# Mutations in a helical minibinder against a phage protein

The target is a phage protein from Enterobacterales, and the sequence shown may be only one domain of it. All structures and all binding outcomes here were computed by a model, not measured at the bench, so whether any of these designs really binds is unknown.

Target sequence: MGEIKTKRESRRLSSTLIDTGLELVAKRSEIEGVSKDTAKRHAAAIRGVVHALGGTRSRVIKPGSWVALYARSDSTSTVISNMKFAAVIFEWAGCQQYEDSKFYSDIAIAIRTALAVRG

Starting design, a minibinder of 93 residues: MSAEERRLQREFNAFLRRFRRLRGLRRKKRLHSRTVDSVAEALDDNAGDPGVTAVALRLLKRIIRAMHRVKRQIRRAEASGGAAAALLDPDDD

Modelled complex:
């Protein structure tokens, strides 16, 4: 009983962006029937890019932050792959009726904008 | 000058050339990185202006391509650099 979140709690997900992203991965997996292995890869992607970006809500919606992240990364292909998976999660979240759905959509747009600079 | 002295002079000159090239490449990478930061900030500060956005994105694409070329040159120089690469701090000018 105490382990099950209410609908109100799920609309205001956890306070840190990494925890929020991980909850979104889990919710997408439950709703869309995503395998546990696929969800683990998405979770790793969220941890990788959000940690590298610094994890603040103001940075993640700025396309310039994402461009600067991958431009400085020594593992450019890894960061690009993680950005693509993160964009999938936040695009999906932006289509849900969450309180922060616009915020998630803005994150996905920022990531996609930065990915387009890669050429 | 003996044959050994000529060989040592050639080795030292080759070391200096590699040292200078690697230092120059790392300095150039740092300059590109600072330029990326500046243009990325302008992009974010002007999000509502499509003209500024288009220019900033075009500039970022160019700078990032140049930076990736420099990164490849650095990796090549480090792989062949031996002592010169070991003597340089990656962040040193």
């Amino acid at each position: 009983m105490g382990e099950i979140k209410t609908k109100r709690e799920s609309r205001r997900l956890s306070s840190t962006l990494i925890d929020t992203g991980l909850e979104l991965v889990a919710k997408r997996s439950e709703i869309e029937g995503v395998s546990k292995d696929t969800a683990k890869r998405h979770a790793a992607a969220i941890r990788g890019v959000v940690h590298a970006l610094g994890g603040t809500r103001s940075r993640v919606i700025k396309p310039g932050s994402w461009v600067a992240l991958y431009a400085r990364s020594d593992s450019t292909s890894t960061v690009i792959s993680n950005m693509k998976f993160a964009a999938v999660i936040f695009e999906w979240a932006g289509c849900q009726q969450y309180e922060d759905s616009k915020f998630y959509s803005d994150i996905a747009i920022a990531i996609r904008t930065a990915l387009a600079v890669r050429g | 000058m003996s044959a050994e002295e000529r060989r040592l002079q050639r080795e030292f000159n080759a070391f200096l050339r590699r040292f200078r090239r690697l230092r120059g490449l790392r300095r150039k990478k740092r300059l590109h990185s600072r330029t990326v930061d500046s243009v990325a900030e302008a992009l974010d500060d002007n999000a509502g202006d499509p003209g500024v956005t288009a220019v900033a994105l075009r500039l970022l694409k160019r700078i990032i391509r140049a930076m990736h070329r420099v990164k490849r040159q650095i990796r090549r120089a480090e792989a062949s650099g031996g002592a010169a690469a070991a003597l340089l701090d990656p962040d040193d000018d």

The starting design met the target with its second and third helices. The target's side of the interface ran from a loop at Lys62 along the helix that holds Pro63, Gly64, Val67, Tyr70 and Ala71, then into a loop with Ser73 and Asp74. A second target helix, carrying Thr113 and Val117, completed the site.

On the binder's helix 2, Ala40 rested against target Gly64 and Leu43 against target Pro63. Asp44 touched target Lys62 and Gly64, and its side chain hydrogen-bonded to the backbone of Gly64 and Ser65. On helix 3, Leu57 met target Thr113 and Val117, Leu60 met Val67, Lys61 met Val117, and Ile64 met Tyr70 and Ala71. Further along, the side chain of Lys71 hydrogen-bonded to the backbone of target Ala71 and Ser73.

Each step below tried a set of mutations on the incumbent, the best design so far. A variant that was predicted to bind more tightly became the new incumbent; otherwise the incumbent stayed.

**Steps**

1. The mutations were Asp44Phe/Lys61Val. The variant was predicted to bind far more weakly, and the starting design remained the incumbent. Asp44, on helix 2, had touched target Lys62 and Gly64 and hydrogen-bonded to the backbone of Gly64 and Ser65. Lys61, on helix 3, had lain against target Val117. The model could not place the variant with confidence, so its new contacts are unknown. A likely factor is that phenylalanine has neither the charge nor the polar group of aspartate, but the shorter, uncharged valine at 61 may have contributed as well.

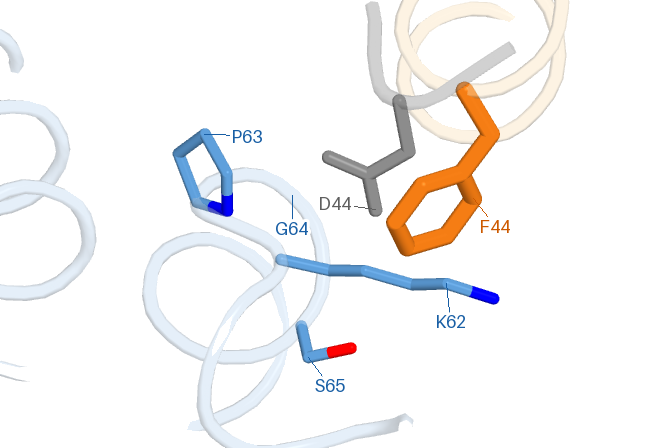
Asp44Phe laid onto the earlier design's pose, with the old side chain in gray, the new one in orange, and target residues Lys62, Pro63, Gly64 and Ser65 in blue. Each close-up shows one of several predicted models, with close polar atoms joined by dashes; the text counts only contacts that most of the models share.

2. Asp44Ala/Leu57Met came next, and this pair too was predicted to bind far more weakly. The incumbent was unchanged. Alanine at 44 is small and has no polar side-chain group, so it could not replace the hydrogen bonds to the backbone of target Gly64 and Ser65. Leu57, on helix 3, had sat against target Thr113 and Val117; methionine is also non-polar, which makes it a milder exchange. That points towards position 44 as the source of the loss, though only as an inference, since the pair was never split and no reliable pose was obtained.

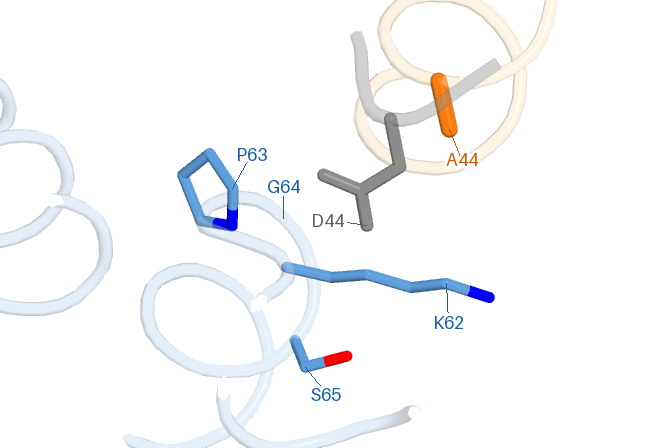
Asp44Ala laid onto the earlier design's pose, with target residues Lys62, Pro63, Gly64 and Ser65.

3. This step joined Asp44Tyr/Lys71His. The result was predicted to bind far more weakly than the incumbent, which was kept. Tyrosine has a polar hydroxyl, but it is much larger than aspartate and lacks its negative charge beside the positively charged target Lys62. At the far end of helix 3, the side chain of Lys71 had hydrogen-bonded to the backbone of target Ala71 and Ser73, and histidine is shorter. Either change could have hurt, and the variant's own placement was too uncertain to choose between them.

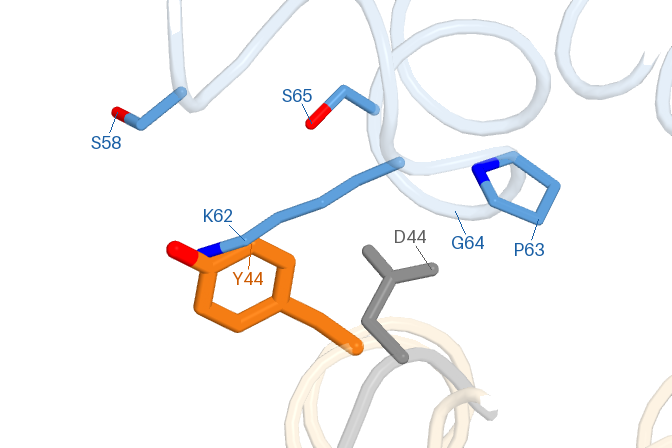
Asp44Tyr laid onto the earlier design's pose, with target residues Ser58, Lys62, Pro63, Gly64 and Ser65.

4. Asp44Glu/Leu60Ala was the next pair. It was predicted to bind far more weakly, so the incumbent stood. Glutamate keeps the negative charge of aspartate but is longer, and the extra length may not have suited the spot beside target Lys62 and Gly64. Leu60, in the middle of helix 3, had covered target Val67, and alanine offers much less non-polar surface there. The two effects cannot be separated, and the model settled on no dependable arrangement for the variant.

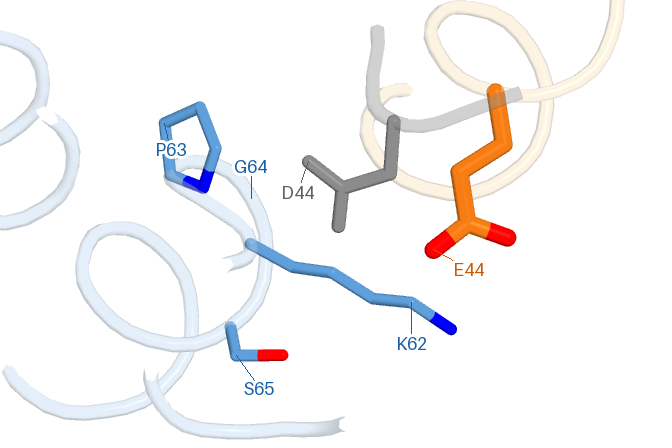
Asp44Glu laid onto the earlier design's pose, with target residues Lys62, Pro63, Gly64 and Ser65.

5. The mutations Ala40Val/Glu41Arg sat side by side on helix 2. Together they were predicted to bind far more weakly, and the incumbent was retained. Ala40 had rested against target Gly64, while Glu41 had made no steady contact with the target. Valine is somewhat larger than alanine but equally non-polar, and arginine reverses the charge at 41. The contacts do not explain so large a loss, and the variant's pose was not trustworthy enough to help.

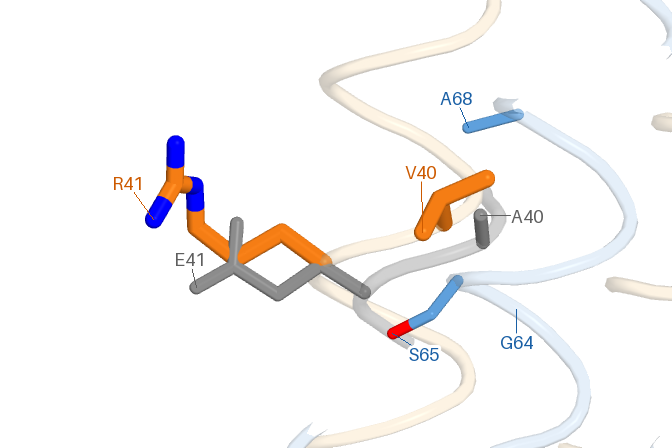
Ala40Val and Glu41Arg, with target residues Gly64, Ser65 and Ala68.

6. Val36Ala/Leu60Trp changed one residue on each binding helix. The variant was predicted to bind far more weakly; the incumbent did not change. Val36, on helix 2, had made only marginal contact with target Ala68 and Ala71, so trimming it to alanine removed little. Leu60 had pressed against target Val67, and tryptophan is far bulkier. Excess size at 60 is therefore a reasonable suspicion, but no firm pose was available to test it.

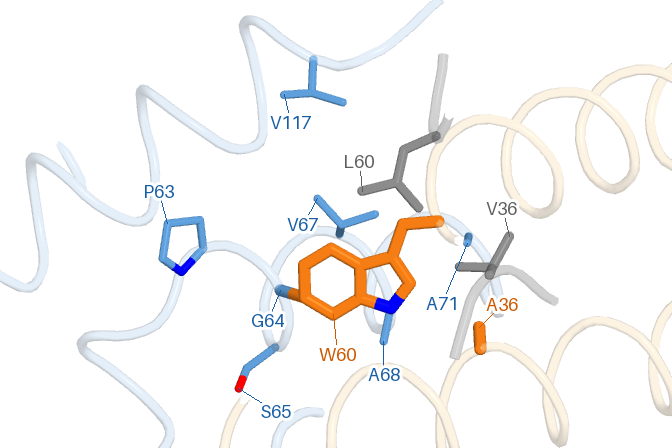
Leu60Trp and Val36Ala, with target residues Pro63, Gly64, Ser65, Val67, Ala68, Ala71 and Val117.

7. In this step the mutations were Asp44Asn/Ile64Pro. The pair was predicted to bind more weakly, a plain loss but not one of the largest size, and the incumbent was kept. Asparagine is close to aspartate in size and can still hydrogen-bond, but it has no charge. Ile64, on helix 3, had lain against target Tyr70 and Ala71. Proline is smaller and generally sits badly within a helix, so it may have disturbed that contact. The variant's interface could not be modelled with confidence.

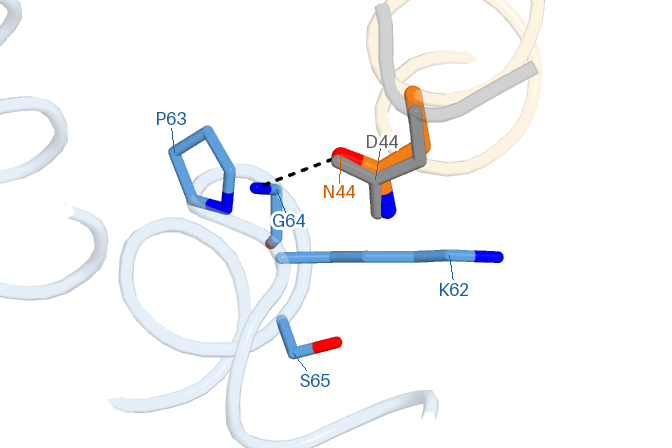
Asp44Asn, with target residues Lys62, Pro63, Gly64 and Ser65.

8. Asp37Trp/Lys61Leu followed. This variant was predicted to bind far more weakly, leaving the incumbent in place. Asp37, on helix 2, had only grazed target Ala68, while Lys61 had lain along target Val117. The pair replaced two charged side chains with non-polar ones, one of them very large. The bulk of tryptophan may have been hard to fit near Ala68, but with both positions altered and the pose unsettled, this remains a guess.

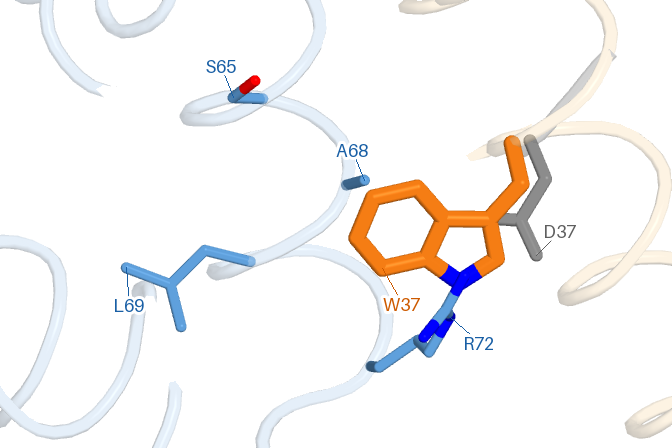
Asp37Trp laid onto the earlier design's pose, with target residues Ser65, Ala68, Leu69 and Arg72.

9. Asp37Glu/Asp44Glu lengthened two acidic side chains on helix 2 while keeping both charges. It was predicted to bind far more weakly, and the incumbent remained. Asp37 had little contact to lose, whereas Asp44 had held the backbone of target Gly64 and Ser65. Since charge was preserved, the added length is the likelier problem, most plausibly at 44. The variant had no reliable pose to confirm this.

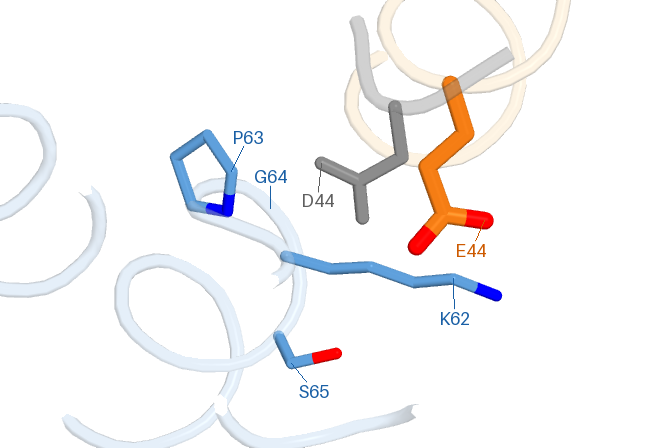
Asp44Glu laid onto the earlier design's pose, with target residues Lys62, Pro63, Gly64 and Ser65.

10. The mutations Leu43Tyr/Leu60Gln altered two non-polar contacts. Their combination was predicted to bind far more weakly, so the incumbent was not replaced. Leu43, on helix 2, had sat against target Pro63, and Leu60 against target Val67. Glutamine puts a polar group where a non-polar one had met valine, a poor match in general. Tyrosine at 43 is larger and may also have mattered; the uncertain model of the variant leaves the shares open.

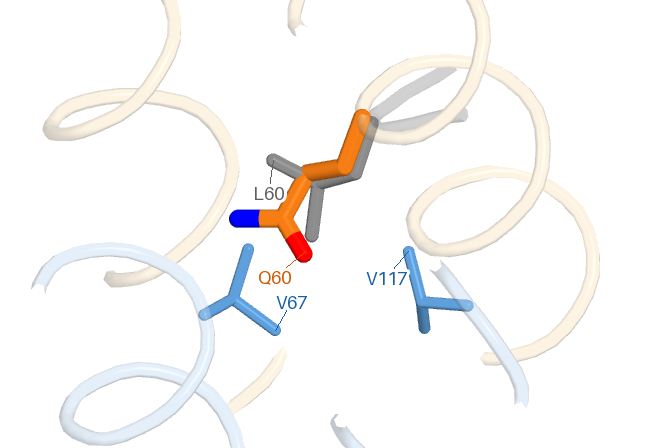
Leu60Gln, with target residues Val67 and Val117.

11. Glu41Arg/Lys71Arg was tried on helices 2 and 3. The variant was predicted to bind far more tightly and became the new incumbent. Residue 41 had no steady target contact before or after. At 71, arginine kept the side-chain hydrogen bonds to the backbone of target Ala71 and Ser73 and added a salt bridge with target Asp74. Elsewhere, the binder's His68 gained a hydrogen bond to the backbone of target Ala71, while Asp44 no longer touched Gly64. The new pairing of opposite charges probably helped, although Glu41Arg was not tested separately from it.

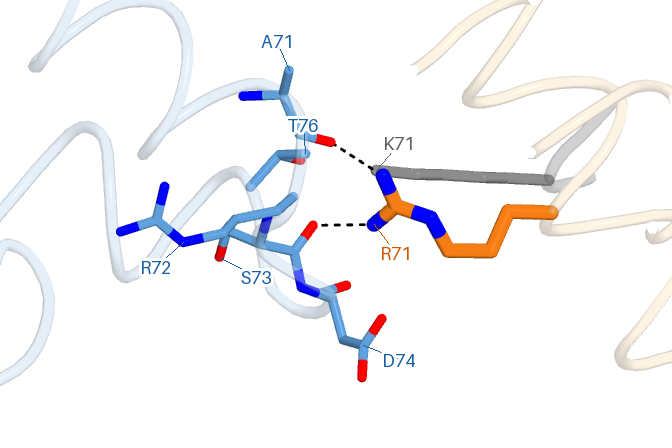
Lys71Arg, with target residues Ala71, Arg72, Ser73, Asp74 and Thr76.

12. On this new incumbent, the mutations were Ala40Val/Thr53Ser. They were predicted to bind far more weakly, and the incumbent stayed. Ala40 still rested against target Gly64; Thr53, on helix 3, had no steady contact with the target. Both exchanges are modest in size and character, and the contacts give no reason for so large a drop. The model also failed to place this variant securely.

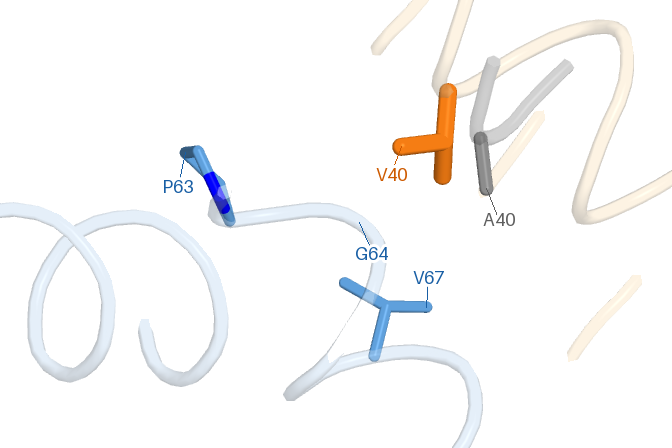
Ala40Val, with target residues Pro63, Gly64 and Val67.

13. Ala40Val/Met67Tyr combined the same helix 2 mutation with one on helix 3. The pair was predicted to bind far more weakly, and the incumbent was carried on. Met67 had lain against target Ala71, and tyrosine is an aromatic, more polar replacement. No confident interface emerged for the variant, so the contacts cannot show which mutation did the harm, or whether both did.

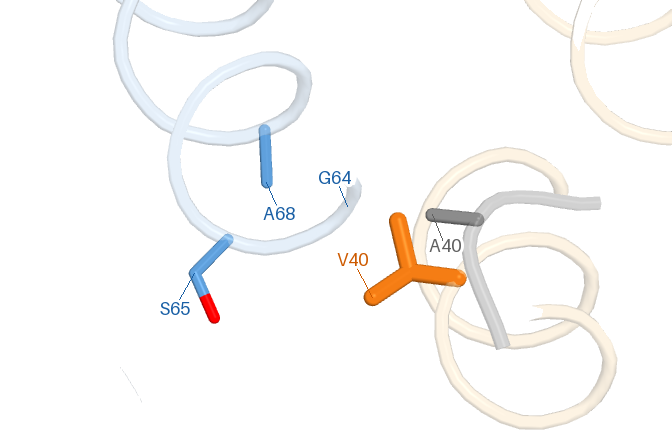
Ala40Val, with target residues Gly64, Ser65 and Ala68.

14. Here the mutations were Val36Ala/Leu57Glu. The variant was predicted to bind far more weakly, with the incumbent unchanged. Val36 now made slight contact with target Val67 and Ala71, and Leu57 rested against target Thr113. Glutamate brings a negative charge to a position that had offered a non-polar side chain, which probably cost more than shortening Val36. That ranking is an inference, as the variant's pose was unclear.

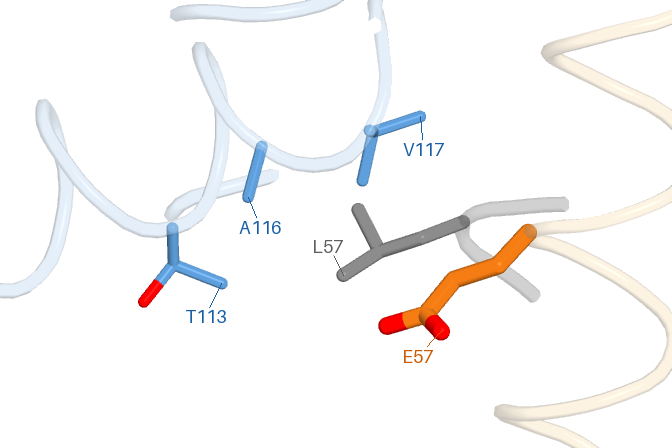
Leu57Glu, with target residues Thr113, Ala116 and Val117.

15. The pair Asp44Asn/Leu60Val was predicted to bind far more weakly, and the incumbent held its place. This time the variant's contacts could be read. Asn44 still touched target Lys62 and still hydrogen-bonded through its side chain to the backbone of Gly64. Val60 kept target Val117 but lost Val67. Around them, Leu57 exchanged Thr113 for Val117, Ile64 lost Val117, and His68 lost Tyr70. The shorter valine may account for the lost contact with Val67, while the missing charge at 44 could also have counted beside Lys62. Keeping a hydrogen bond was evidently not enough to preserve the predicted affinity.

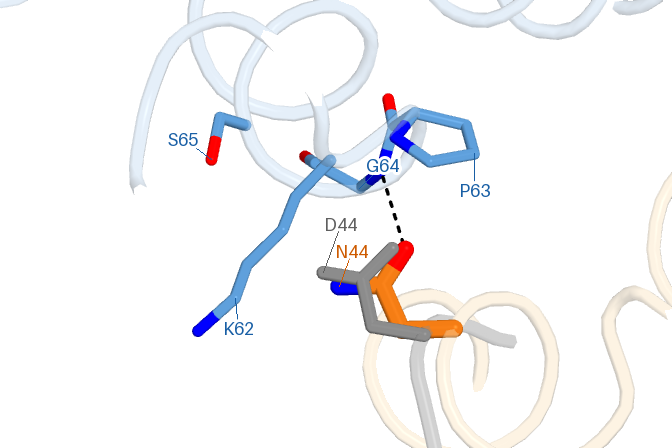
Asp44Asn, with target residues Lys62, Pro63, Gly64 and Ser65.

16. Met67Tyr/His68Thr changed neighbours on helix 3. It was predicted to bind far more weakly, so the incumbent was kept. Tyr67 retained the contact with target Ala71 and added one with Arg72. His68 had touched target Tyr70 and hydrogen-bonded to the backbone of Ala71, and Thr68 had no steady contact at all. Ile64 also lost Val117. Threonine is smaller and not aromatic, so the loss at 68 is the more visible cause, though the two mutations were not separated.

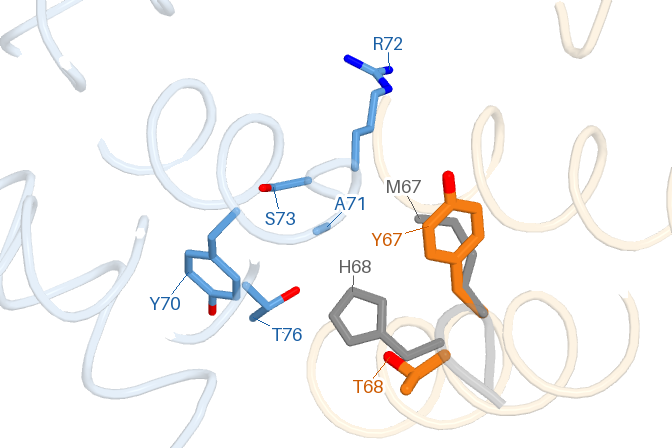
His68Thr and Met67Tyr, with target residues Tyr70, Ala71, Arg72, Ser73 and Thr76.

17. Val36Phe/Ala40Tyr placed two aromatic residues on helix 2. The variant was predicted to bind far more weakly, and the incumbent did not move. Val36 had met target Val67 and Ala71 only lightly, and Ala40 had sat against Gly64. Both new side chains are much larger than the old ones, so crowding against the target helix is a plausible reason. The variant could not be positioned with confidence, and neither mutation can be blamed alone.

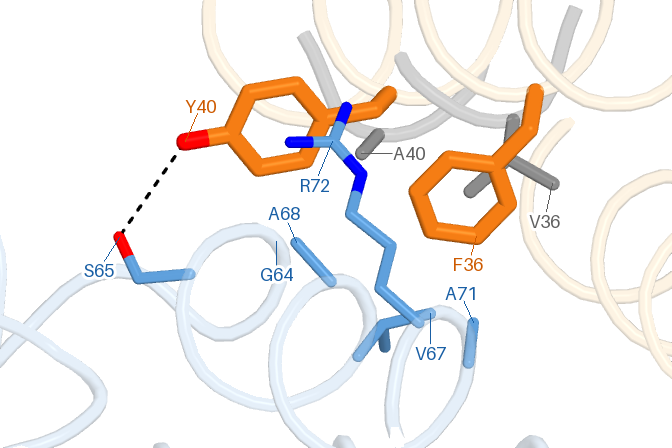
Ala40Tyr and Val36Phe, with target residues Gly64, Ser65, Val67, Ala68, Ala71 and Arg72.

18. The next mutations were Arg21Ser/Ala40Val. They were predicted to bind more tightly, a plain gain, and the variant became the incumbent. Residue 21, on helix 1, had no steady target contact before or after. Val40 kept target Gly64 and added Val67, while Leu60 gave up Val117. The extra non-polar contact from valine may have helped. Yet the same valine had been part of losing pairs in steps 5, 12 and 13, so its effect seems to depend on its company, and the contribution of Arg21Ser is unknown.

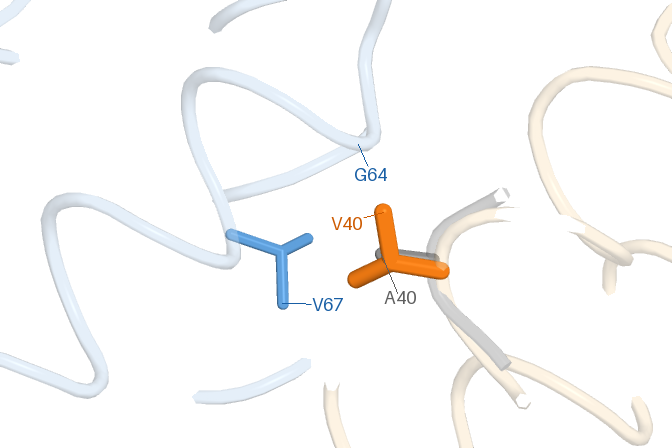
Ala40Val, with target residues Gly64 and Val67.

19. Lys61Met/Arg71Tyr changed two positively charged residues on helix 3. The variant was predicted to bind far more weakly, and the incumbent was retained. Lys61 had lain against target Val117 and Gly119. Arg71 had hydrogen-bonded to the backbone of Ala71 and Ser73, touched Arg72, and formed the salt bridge with Asp74. Tyrosine has no positive charge to offer Asp74, which probably mattered, but Lys61Met was present too and the variant's pose was not dependable.

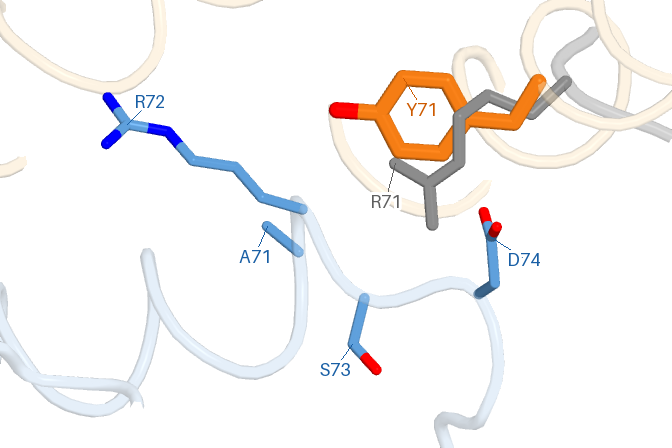
Arg71Tyr, with target residues Ala71, Arg72, Ser73 and Asp74.

**The best design**

The overall best was the variant from step 18. It differs from the starting design by Arg21Ser, Ala40Val, Glu41Arg and Lys71Arg, and it was predicted to bind far more tightly than that design.

Best design: MSAEERRLQREFNAFLRRFRSLRGLRRKKRLHSRTVDSVVRALDDNAGDPGVTAVALRLLKRIIRAMHRVRRQIRRAEASGGAAAALLDPDDD

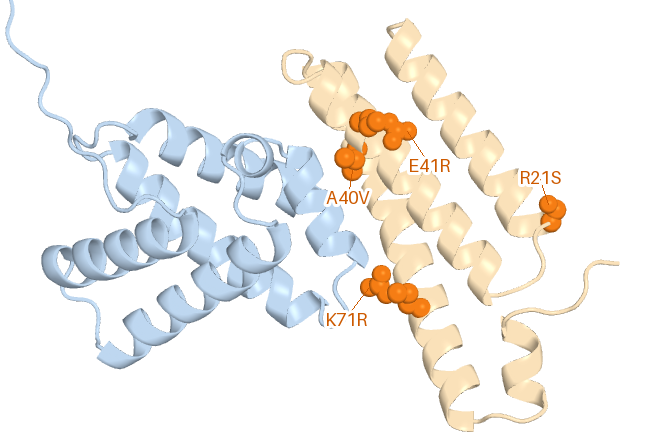
The whole final complex, with the target in pale blue, the binder in pale orange, and the side chains that differ from the start as orange spheres.

**What this target wants from a binder**

The predictions favor a binder that answers three features of the target: the Lys62 to Ser65 stretch, the non-polar helix surface around Val67 and Ala71, and the acidic Asp74.

At position 44, facing the first of these, they favor aspartate. Phenylalanine, alanine, tyrosine, glutamate and asparagine all appeared only in weaker variants. Each had a partner mutation, so no single case is proof, but together they suggest that both the charge and the short length of aspartate matter.

At 71, beside Asp74, the predictions favor a long, positively charged side chain, with arginine ahead of lysine. Histidine and tyrosine occurred only in losing pairs. Arg75 of the binder also formed a salt bridge with Asp74 in the final model, though it was never varied.

Along the helix surface, non-polar side chains of fitting size are favored. Leucine at 60 outlasted alanine, valine, tryptophan and glutamine, always in paired tests. Leucine at 43 and 57 and isoleucine at 64 were likewise kept. Position 40 is best kept small to medium and non-polar: valine is in the best design, but its mixed record calls for caution.

His68 is worth keeping for its contacts with target Tyr70, Ala71 and Thr76, and Lys61 for those with Val117 and Gly119. Valine, leucine and methionine at 61 all came in losing pairs.

What to avoid, on these predictions, is a large aromatic residue at 36 or 40, a charge at 57, or any exchange of Asp44. Positions 21 and 41 made no steady contact, so their part in the gains remains unexplained.